# Side-chain swaps in a minibinder against a Yinghuangia peptidoglycan-binding protein

Target sequence: MSARKRFAAIGLSATMLSGVGVALTATDAAAATYACNYTRTTNPYRTYAGHYSGSTHIPTKGSWSKANIEAQCLLKKDGWNPGPIDGIYGDQTLSAVMYMQARYGIGIDGYMGPESWPILRYFA

Starting binder sequence: QKFGSDDPEEVKKALEKVFAKFRKEAKKAKEAGDKKELKKVFDETQKFQKKAAKDFQPKYERELIKFMVDLYIKLKKEILQ

Here is the predicted structure of the unmutated complex.
């Protein structure tokens, strides 16, 4: 997985999209997705996806982090569509966390944190 | 009781009815500026969801959880934004 992000901030008009020319939108978000490198432990039973091994990260909406990549991978494995595995804590990821929280009987706020991490790792 | 029904459409209708009541209560509390009552309504929606999910038939569980939580998301957006 490439950790590089590229921005091309200087502008031609917005008439340039795929198939018609150089895209001058500077976001890497559409091009950067990450593999989910699942492993499991058995003592205790925990699933990891290779991007964050902790249990305390609390995201802010719209933020990027390796912990967000981890959450997205685990949500996908557990059958909750997080949207793209891009590390961005957007609406799809937030909704998927809410579904997971409701399923497992924990507070339904849409944000990963110390209550959610061990639960998701156990069931993913 | 109704949330354990074999008919997921029946369950969805029951969920809509419950969330319509929560919406009415939340709107009333918001319009009154009663933050304590508004928090209480949202605490009750959380408690309701946890209880209801336990009753869903396993075959429909994920579908019904998504439907129920989507109602909750809609309520939050309407009331808290």
């Amino acid at each position: 997985m490439s950790a590089r992000k590229r921005f091309a901030a200087i502008g031609l008009s917005a008439t340039m999209l795929s198939g018609v020319g150089v895209a001058l939108t500077a976001t890497d978000a559409a091009a950067a997705t990450y593999a989910c490198n699942y492993t499991r432990t058995t003592n205790p039973y925990r699933t990891y996806a290779g991007h964050y091994s902790g249990s305390t990260h609390i995201p802010t909406k719209g933020s990027w982090s390796k912990a967000n990549i981890e959450a997205q991978c685990l949500l996908k494995k557990d059958g909750w569509n997080p949207g793209p595995i891009d590390g961005i804590y957007g609406d799809q990821t937030l909704s998927a966390v809410m579904y997971m929280q409701a399923r497992y009987g924990i507070g339904i706020d849409g944000y990963m944190g110390p209550e959610s991490w061990p639960i998701l790792r156990y069931f993913a | 009781q109704k949330f354990g029904s074999d008919d997921p459409e029946e369950v969805k209708k029951a969920l809509e009815k419950v969330f319509a009541k929560f919406r009415k209560e939340a709107k009333k509390a918001k319009e009154a500026g009663d933050k304590k009552e508004l928090k209480k309504v949202f605490d009750e929606t959380q408690k309701f969801q946890k209880k209801a999910a336990k009753d869903f038939q396993p075959k429909y569980e994920r579908e019904l959880i998504k439907f129920m939580v989507d109602l909750y998301i809609k309520l939050k957006k309407e009331i808290l934004q």

The target is a peptidoglycan-binding protein from Yinghuangia, possibly a single domain of it. Its site combines a helical face, carrying Met98, Tyr99, Ala102 and Arg103, with loop segments at Asp78 to Trp80 and Gly105 to Ile108.

The 81-residue starting binder, which is the first lead, meets the target's Ile108 loop with helix 2. Helix 3 lies against the helical face and reaches the Trp80 loop. All swaps are in the binder. Every structure and outcome here is computed, and no binding has been measured.

## Mutant 1

The binder bearing Gln46 to Asn and Arg62 to Pro is predicted to fall far short of the current lead. Asn46 still rests against target Ile108 but lacks glutamine's hydrogen bond to its backbone. Pro62 gives up arginine's salt bridge and backbone hydrogen bond with target Asp78, and both it and binder Lys66 lose contact with target Trp80. Proline may also distort helix 3, though the two swaps cannot be separated here.

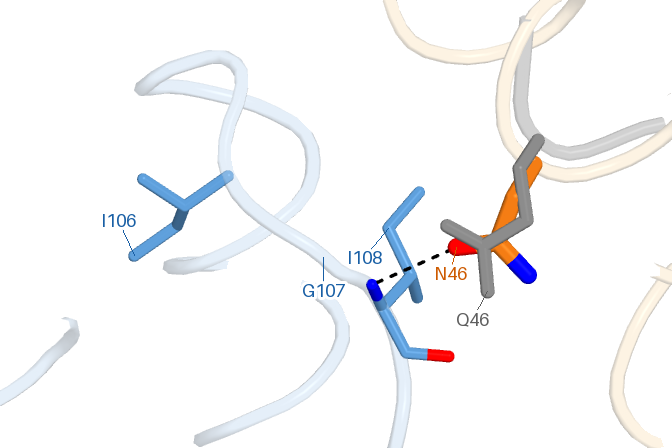
Gln46 to Asn, with the old side chain gray, the new one orange, and target Ile106, Gly107 and Ile108 blue. Each close-up shows one of several predicted models, with close polar atoms joined by dashes; a bond that most other predictions lack is treated as absent in the text.

## Mutant 2

Engineered into the current lead, Gln46 to His greatly loosens predicted binding. Glutamine lies against target Ile108 and hydrogen-bonds to its backbone, whereas histidine only grazes it. The rigid ring probably cannot place a polar group where the amide does.

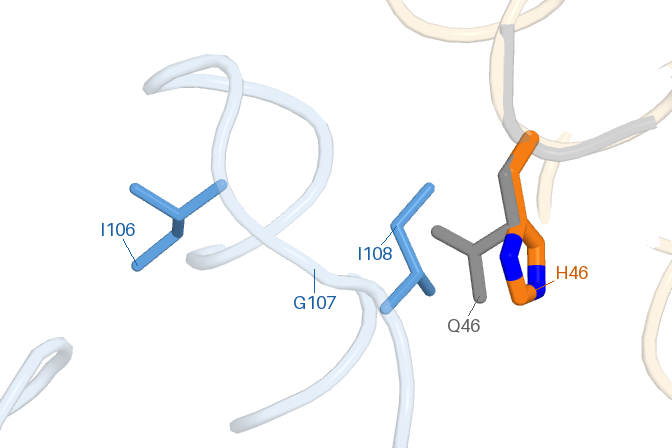
Gln46 to His beside target Ile106, Gly107 and Ile108.

## Mutant 3

The variant with Gln46 to Asn and Ala53 to Arg, set against the current lead, is predicted to be a stronger binder. Here Asn46 keeps the hydrogen bond to the backbone of target Ile108, though not the packing. Ala53 scarcely reaches target Ala102, while the longer Arg53 hydrogen-bonds to the backbone of target Arg103.

That new bond may outweigh the cost of bringing two positive charges together, but neither swap can be credited alone. Both are carried forward.

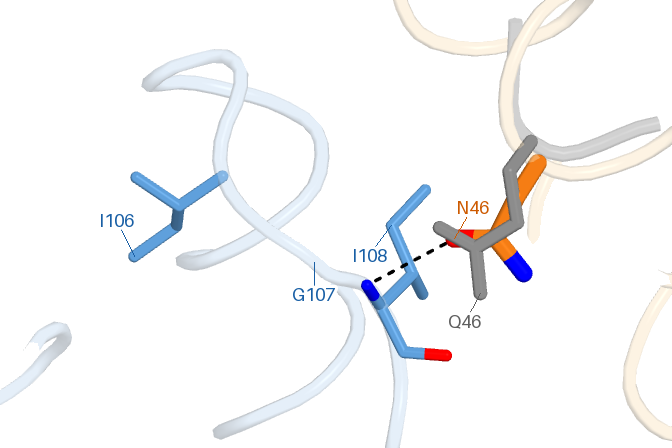
Gln46 to Asn near target Ile106, Gly107 and Ile108.

## Mutant 4

For Arg62 to Asn, we'd expect binding to be much weaker than the current lead's. The mutant cannot be placed reliably on the target, so its contacts are unknown. Asparagine is presumably too short to engage target Asp78 and Trp80 as arginine does.

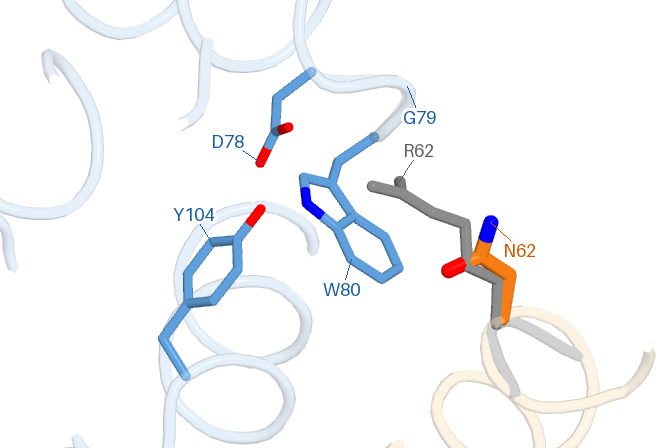
Arg62 to Asn, overlaid on the lead's pose, with target Asp78, Gly79, Trp80 and Tyr104.

## Mutant 5

The binder bearing Arg62 to Lys and Ile73 to Tyr is predicted to underperform the current lead by a wide margin. Lys62 still reaches target Trp80 and the Asp78 backbone but forms no salt bridge. Tyr73 stays on target Met98 and trades Ser95 for Leu94. Binder Arg53 and Ile65 gain contacts, while Asn46 loses its hydrogen bond to target Ile108. Either swap could be responsible.

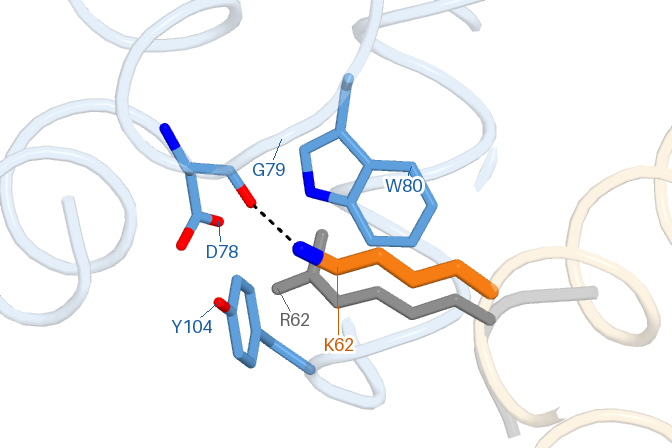
Arg62 to Lys with target Asp78, Gly79, Trp80 and Tyr104.

## Mutant 6

Engineered into the current lead, Gln49 to Leu and Ile73 to Trp sharply loosen modelled binding. Leu49 sits against target Ile108, as glutamine does. Trp73, like tyrosine, contacts target Leu94 and Met98 but not Ser95, and binder Asn46 again loses its hydrogen bond. The repetition suggests that a bulky ring at position 73 shifts the binder, although neither aromatic swap is tested alone.

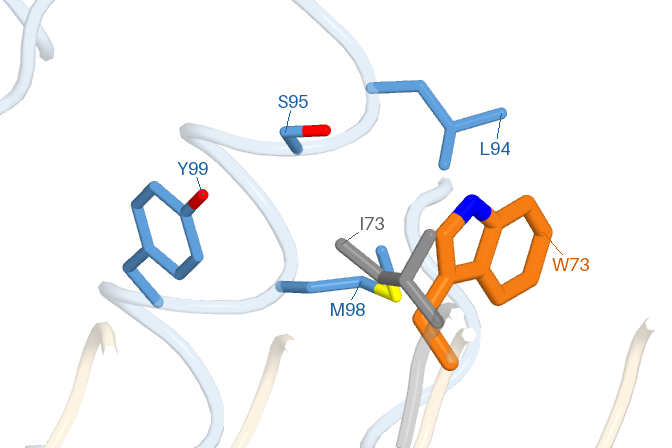
Ile73 to Trp with target Leu94, Ser95, Met98 and Tyr99.

## Mutant 7

The variant with Arg62 to Asp and Lys76 to Trp is computed to be a far weaker binder than the current lead. No dependable bound arrangement emerges. Lys76 only brushes target Met98 and Asp109, so it has little contact to lose. Asp62 would put a short, negative side chain near target Asp78, a plausible source of repulsion.

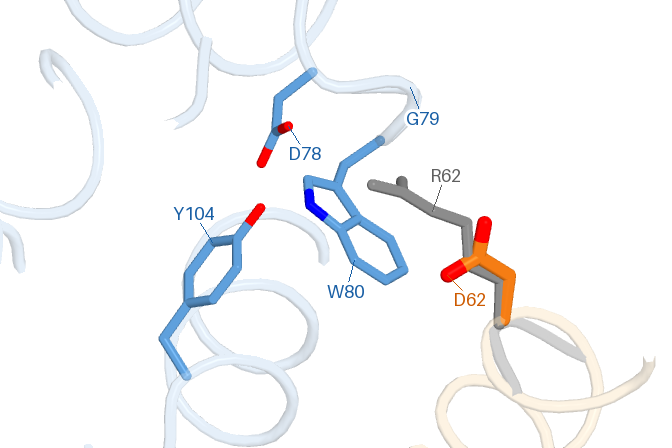
Arg62 to Asp, overlaid on the lead's pose, with target Asp78, Gly79, Trp80 and Tyr104.

## Mutant 8

For Lys50 to Leu with Val69 to Phe, we'd expect much weaker binding than the current lead's. In the lead, Lys50 lies along target Gly105 and Ile106, and Val69 fits against target Met98 and Tyr99. Phenylalanine may crowd this central patch, but the mutant's position is too uncertain to confirm that.

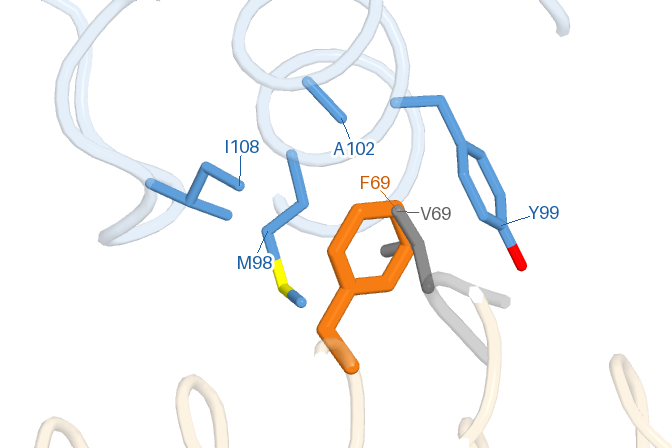
Val69 to Phe with target Met98, Tyr99, Ala102 and Ile108.

## Mutant 9

The binder bearing Arg62 to Lys alone is predicted to perform far below the current lead. Lysine keeps the contact with target Trp80 and the hydrogen bond to the Asp78 backbone, and binder Ile65 gains contact with Trp80, but the salt bridge disappears. Positive charge alone therefore seems insufficient. Arginine's reach and its flat guanidinium group, which donates hydrogen bonds in several directions, probably suit this loop better.

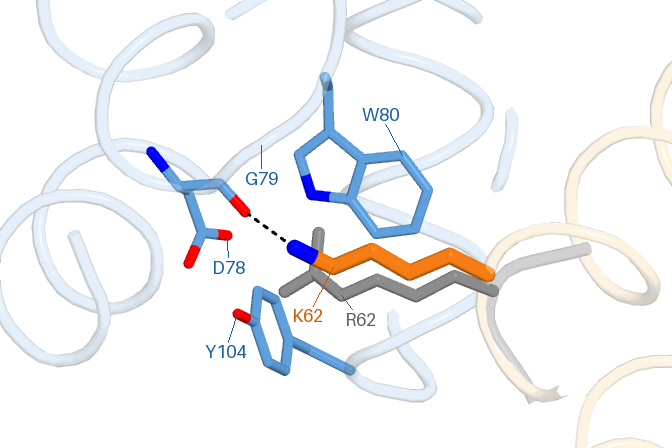
Arg62 to Lys beside target Asp78, Gly79, Trp80 and Tyr104.

## Mutant 10

Engineered into the current lead, Val69 to Ile and Tyr72 to Leu greatly loosen predicted binding. Ile69 adds target Ala102 to valine's contacts, but Leu72 makes no lasting contact where tyrosine spans target Met98 and Ile108. Binder Asn46 also loses its hydrogen bond, and Ile65 leaves target Tyr99. Loss of the ring that bridges the target's helix and loop is a likely contributor.

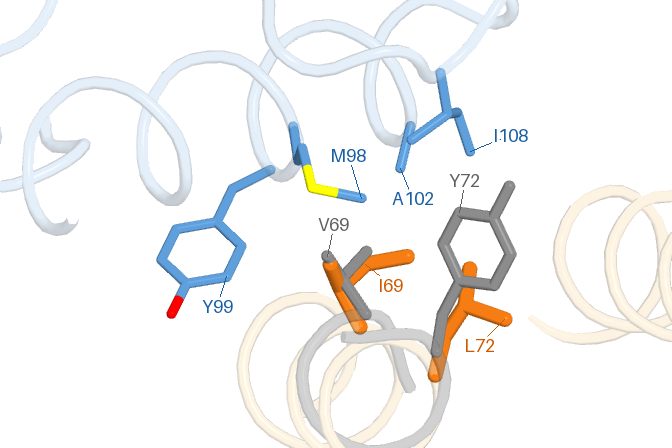
Val69 to Ile and Tyr72 to Leu with target Met98, Tyr99, Ala102 and Ile108.

## Mutant 11

The variant with Glu61 to Arg and Asp70 to His, set against the current lead, is modelled as a much weaker binder. Glu61 forms a salt bridge with target Arg103, whereas Arg61 sets a like charge beside it. His70 loses aspartate's hydrogen bond and packing with target Tyr99. Each swap removes a complementary polar pairing, and both may contribute.

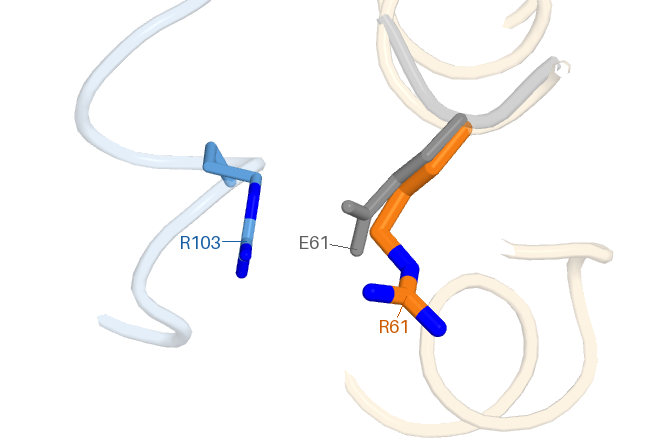
Glu61 to Arg beside target Arg103.

## Mutant 12

For Arg62 to Ser, we'd expect binding to be far weaker than the current lead's. As with asparagine, no trustworthy placement is found. Serine probably lacks the length to lie across target Trp80 and bond to Asp78.

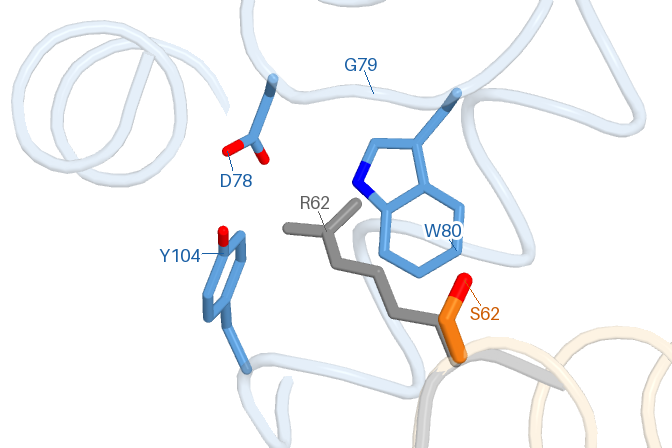
Arg62 to Ser, overlaid on the lead's pose, with target Asp78, Gly79, Trp80 and Tyr104.

## Mutant 13

The binder bearing Arg53 to Glu and Arg62 to Lys is predicted to trail the current lead badly. Glutamate might in principle attract target Arg103, whose backbone Arg53 bonds to, but the complex is too uncertain to show contacts. Because Lys62 is already very costly alone, this mutant says little about Glu53.

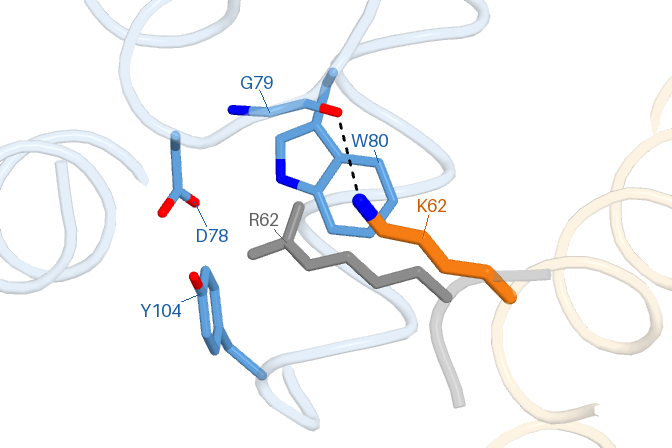
Arg62 to Lys near target Asp78, Gly79, Trp80 and Tyr104.

## Mutant 14

Engineered into the current lead, Lys50 to Arg and Arg62 to Lys severely loosen computed binding. Arg50 keeps contact with target Gly105 but loses Ile106. Lys62 again lacks the salt bridge to target Asp78, and that swap could account for the decline by itself.

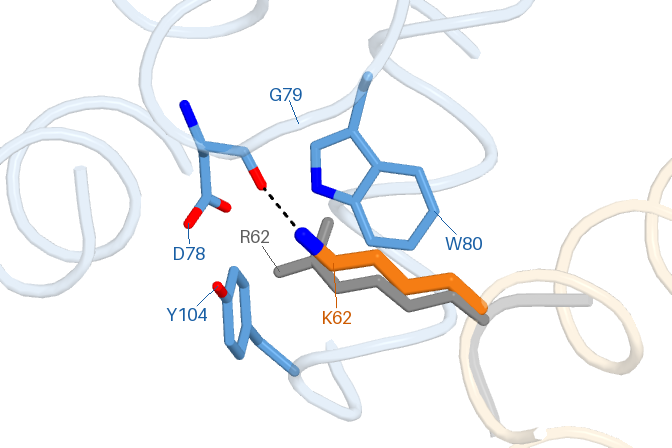
Arg62 to Lys alongside target Asp78, Gly79, Trp80 and Tyr104.

## Mutant 15

The Lys66 to Ile variant, set against the current lead, is predicted to be a stronger binder, and it is carried forward. Lys66 contacts only target Tyr99, while Ile66 touches both Trp80 and Tyr99. A branched, nonpolar side chain plausibly suits these aromatic rings better than a flexible, charged one.

Binder Arg62 also adjusts, giving up its salt bridge with target Asp78 while gaining packing and a backbone hydrogen bond at Gly79. Arginine's value thus seems to lie in its fit to the whole loop more than in that one ion pair.

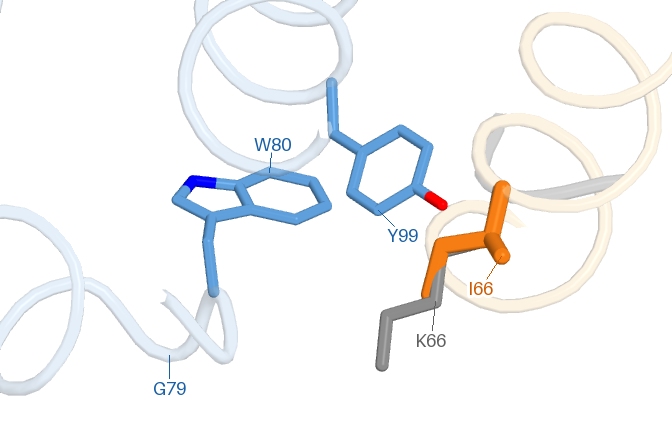
Lys66 to Ile with target Gly79, Trp80 and Tyr99.

## Mutant 16

For Arg53 to Ala with Lys76 to Arg, we'd expect binding on par with the current lead's, and the lead is retained. Ala53 loses the hydrogen bond to the backbone of target Arg103 but also removes the nearby like charge, effects that may cancel. Arg76, like lysine, only skims target Met98. Binder Ile66 loses contact with target Trp80, and the contacts do not explain why this carries no evident cost.

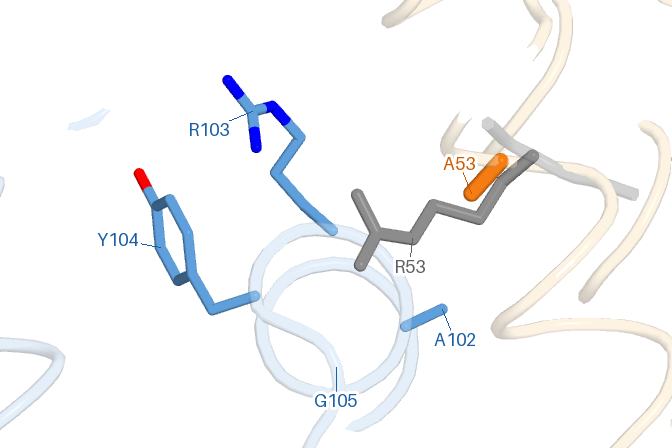
Arg53 to Ala with target Ala102, Arg103, Tyr104 and Gly105.

## Mutant 17

The binder bearing Asn46 to Arg and Glu61 to Asp is predicted to underperform the current lead greatly. Asp61 preserves the salt bridge and packing with target Arg103, but Arg46 hardly meets target Ile108 and loses the backbone hydrogen bond. Binder Arg62 leaves target Gly79 and regains its Asp78 salt bridge. The resemblance to His46 points toward position 46, although the shorter Asp61 may contribute.

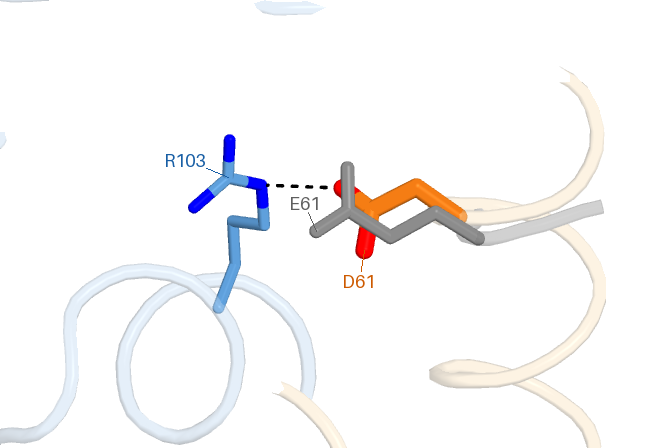
Glu61 to Asp beside target Arg103.

## Mutant 18

Engineered into the current lead, Lys50 to Gln and Arg62 to Met loosen predicted binding. Lys50 makes only glancing contact in this lead, while Gln50 rests on target Gly105 and hydrogen-bonds to the Ile106 backbone. Met62 still covers target Gly79 and Trp80 but cannot donate arginine's hydrogen bonds to the Asp78 and Gly79 backbone. That loss appears to outweigh the new contacts.

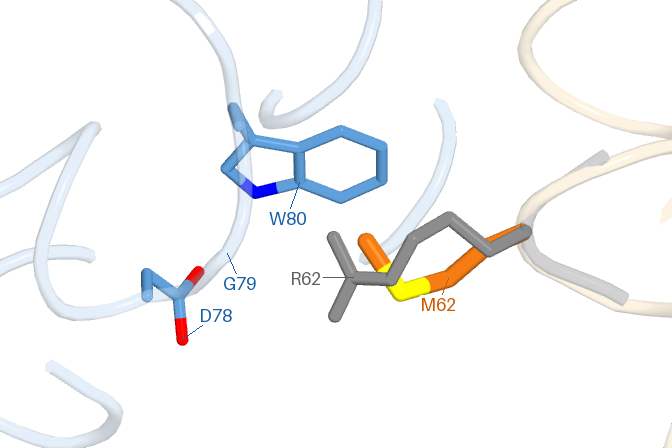
Arg62 to Met with target Asp78, Gly79 and Trp80.

## Mutant 19

The Gln49 to Met variant, set against the current lead, is modelled as an equivalent binder and is not adopted. Both side chains lie against target Ile108, suggesting that this contact does not need the amide.

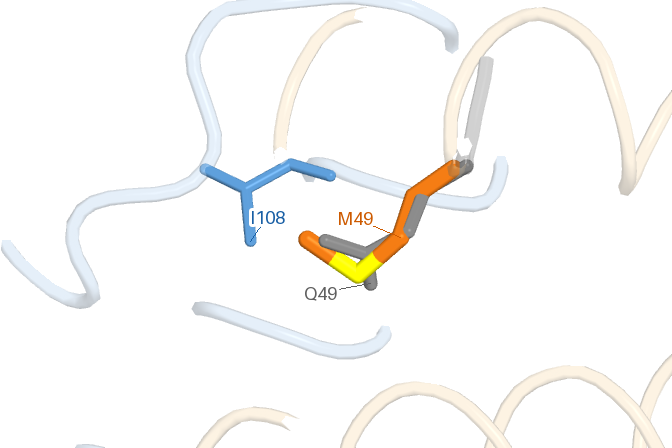
Gln49 to Met beside target Ile108.

## Final design and site preferences

The best design carries Gln46 to Asn, Ala53 to Arg and Lys66 to Ile, from mutants 3 and 15. It is predicted to bind far better than the starting binder, and its interface is modelled with confidence.

Final binder sequence: QKFGSDDPEEVKKALEKVFAKFRKEAKKAKEAGDKKELKKVFDETNKFQKKARKDFQPKYERELIIFMVDLYIKLKKEILQ

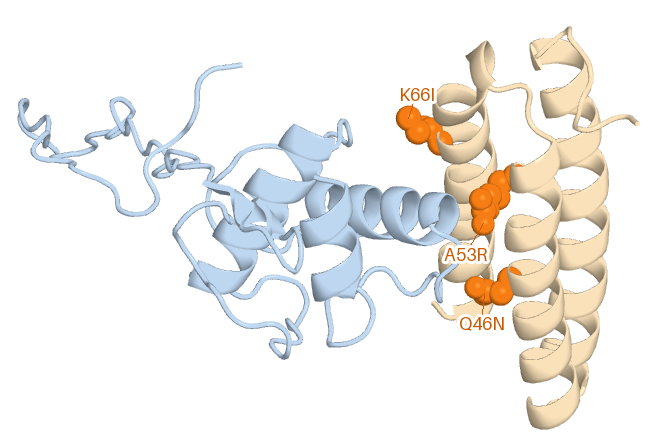
The final complex, with the target pale blue, the binder pale orange and the side chains that differ from the start as orange spheres.

The predictions favor a largely nonpolar face on binder helix 3. Ile65, Ile66, Val69 and Ile73 together cover target Trp80, Met98 and Tyr99, while binder Tyr72 reaches across to target Ile108. Isoleucine at 66 is the only gain traced to a single swap.

Around that face, they favor polar groups matched to the target, often to its backbone. The clearest is binder Arg62 against the target's Asp78 to Trp80 loop, since every mutant replacing it fares worse. The best design also has an amide at 46 for the backbone of target Ile108, an acid at 61 for target Arg103, and aspartate at 70 for target Tyr99. Binder positions 49, 53 and 76 appear to allow some variation.

The predictions argue against lysine or short side chains at 62 and histidine at 46. On the weaker evidence of paired swaps, they also discourage aromatic rings at 69 and 73, leucine at 72, histidine at 70, and arginine at 46 or 61.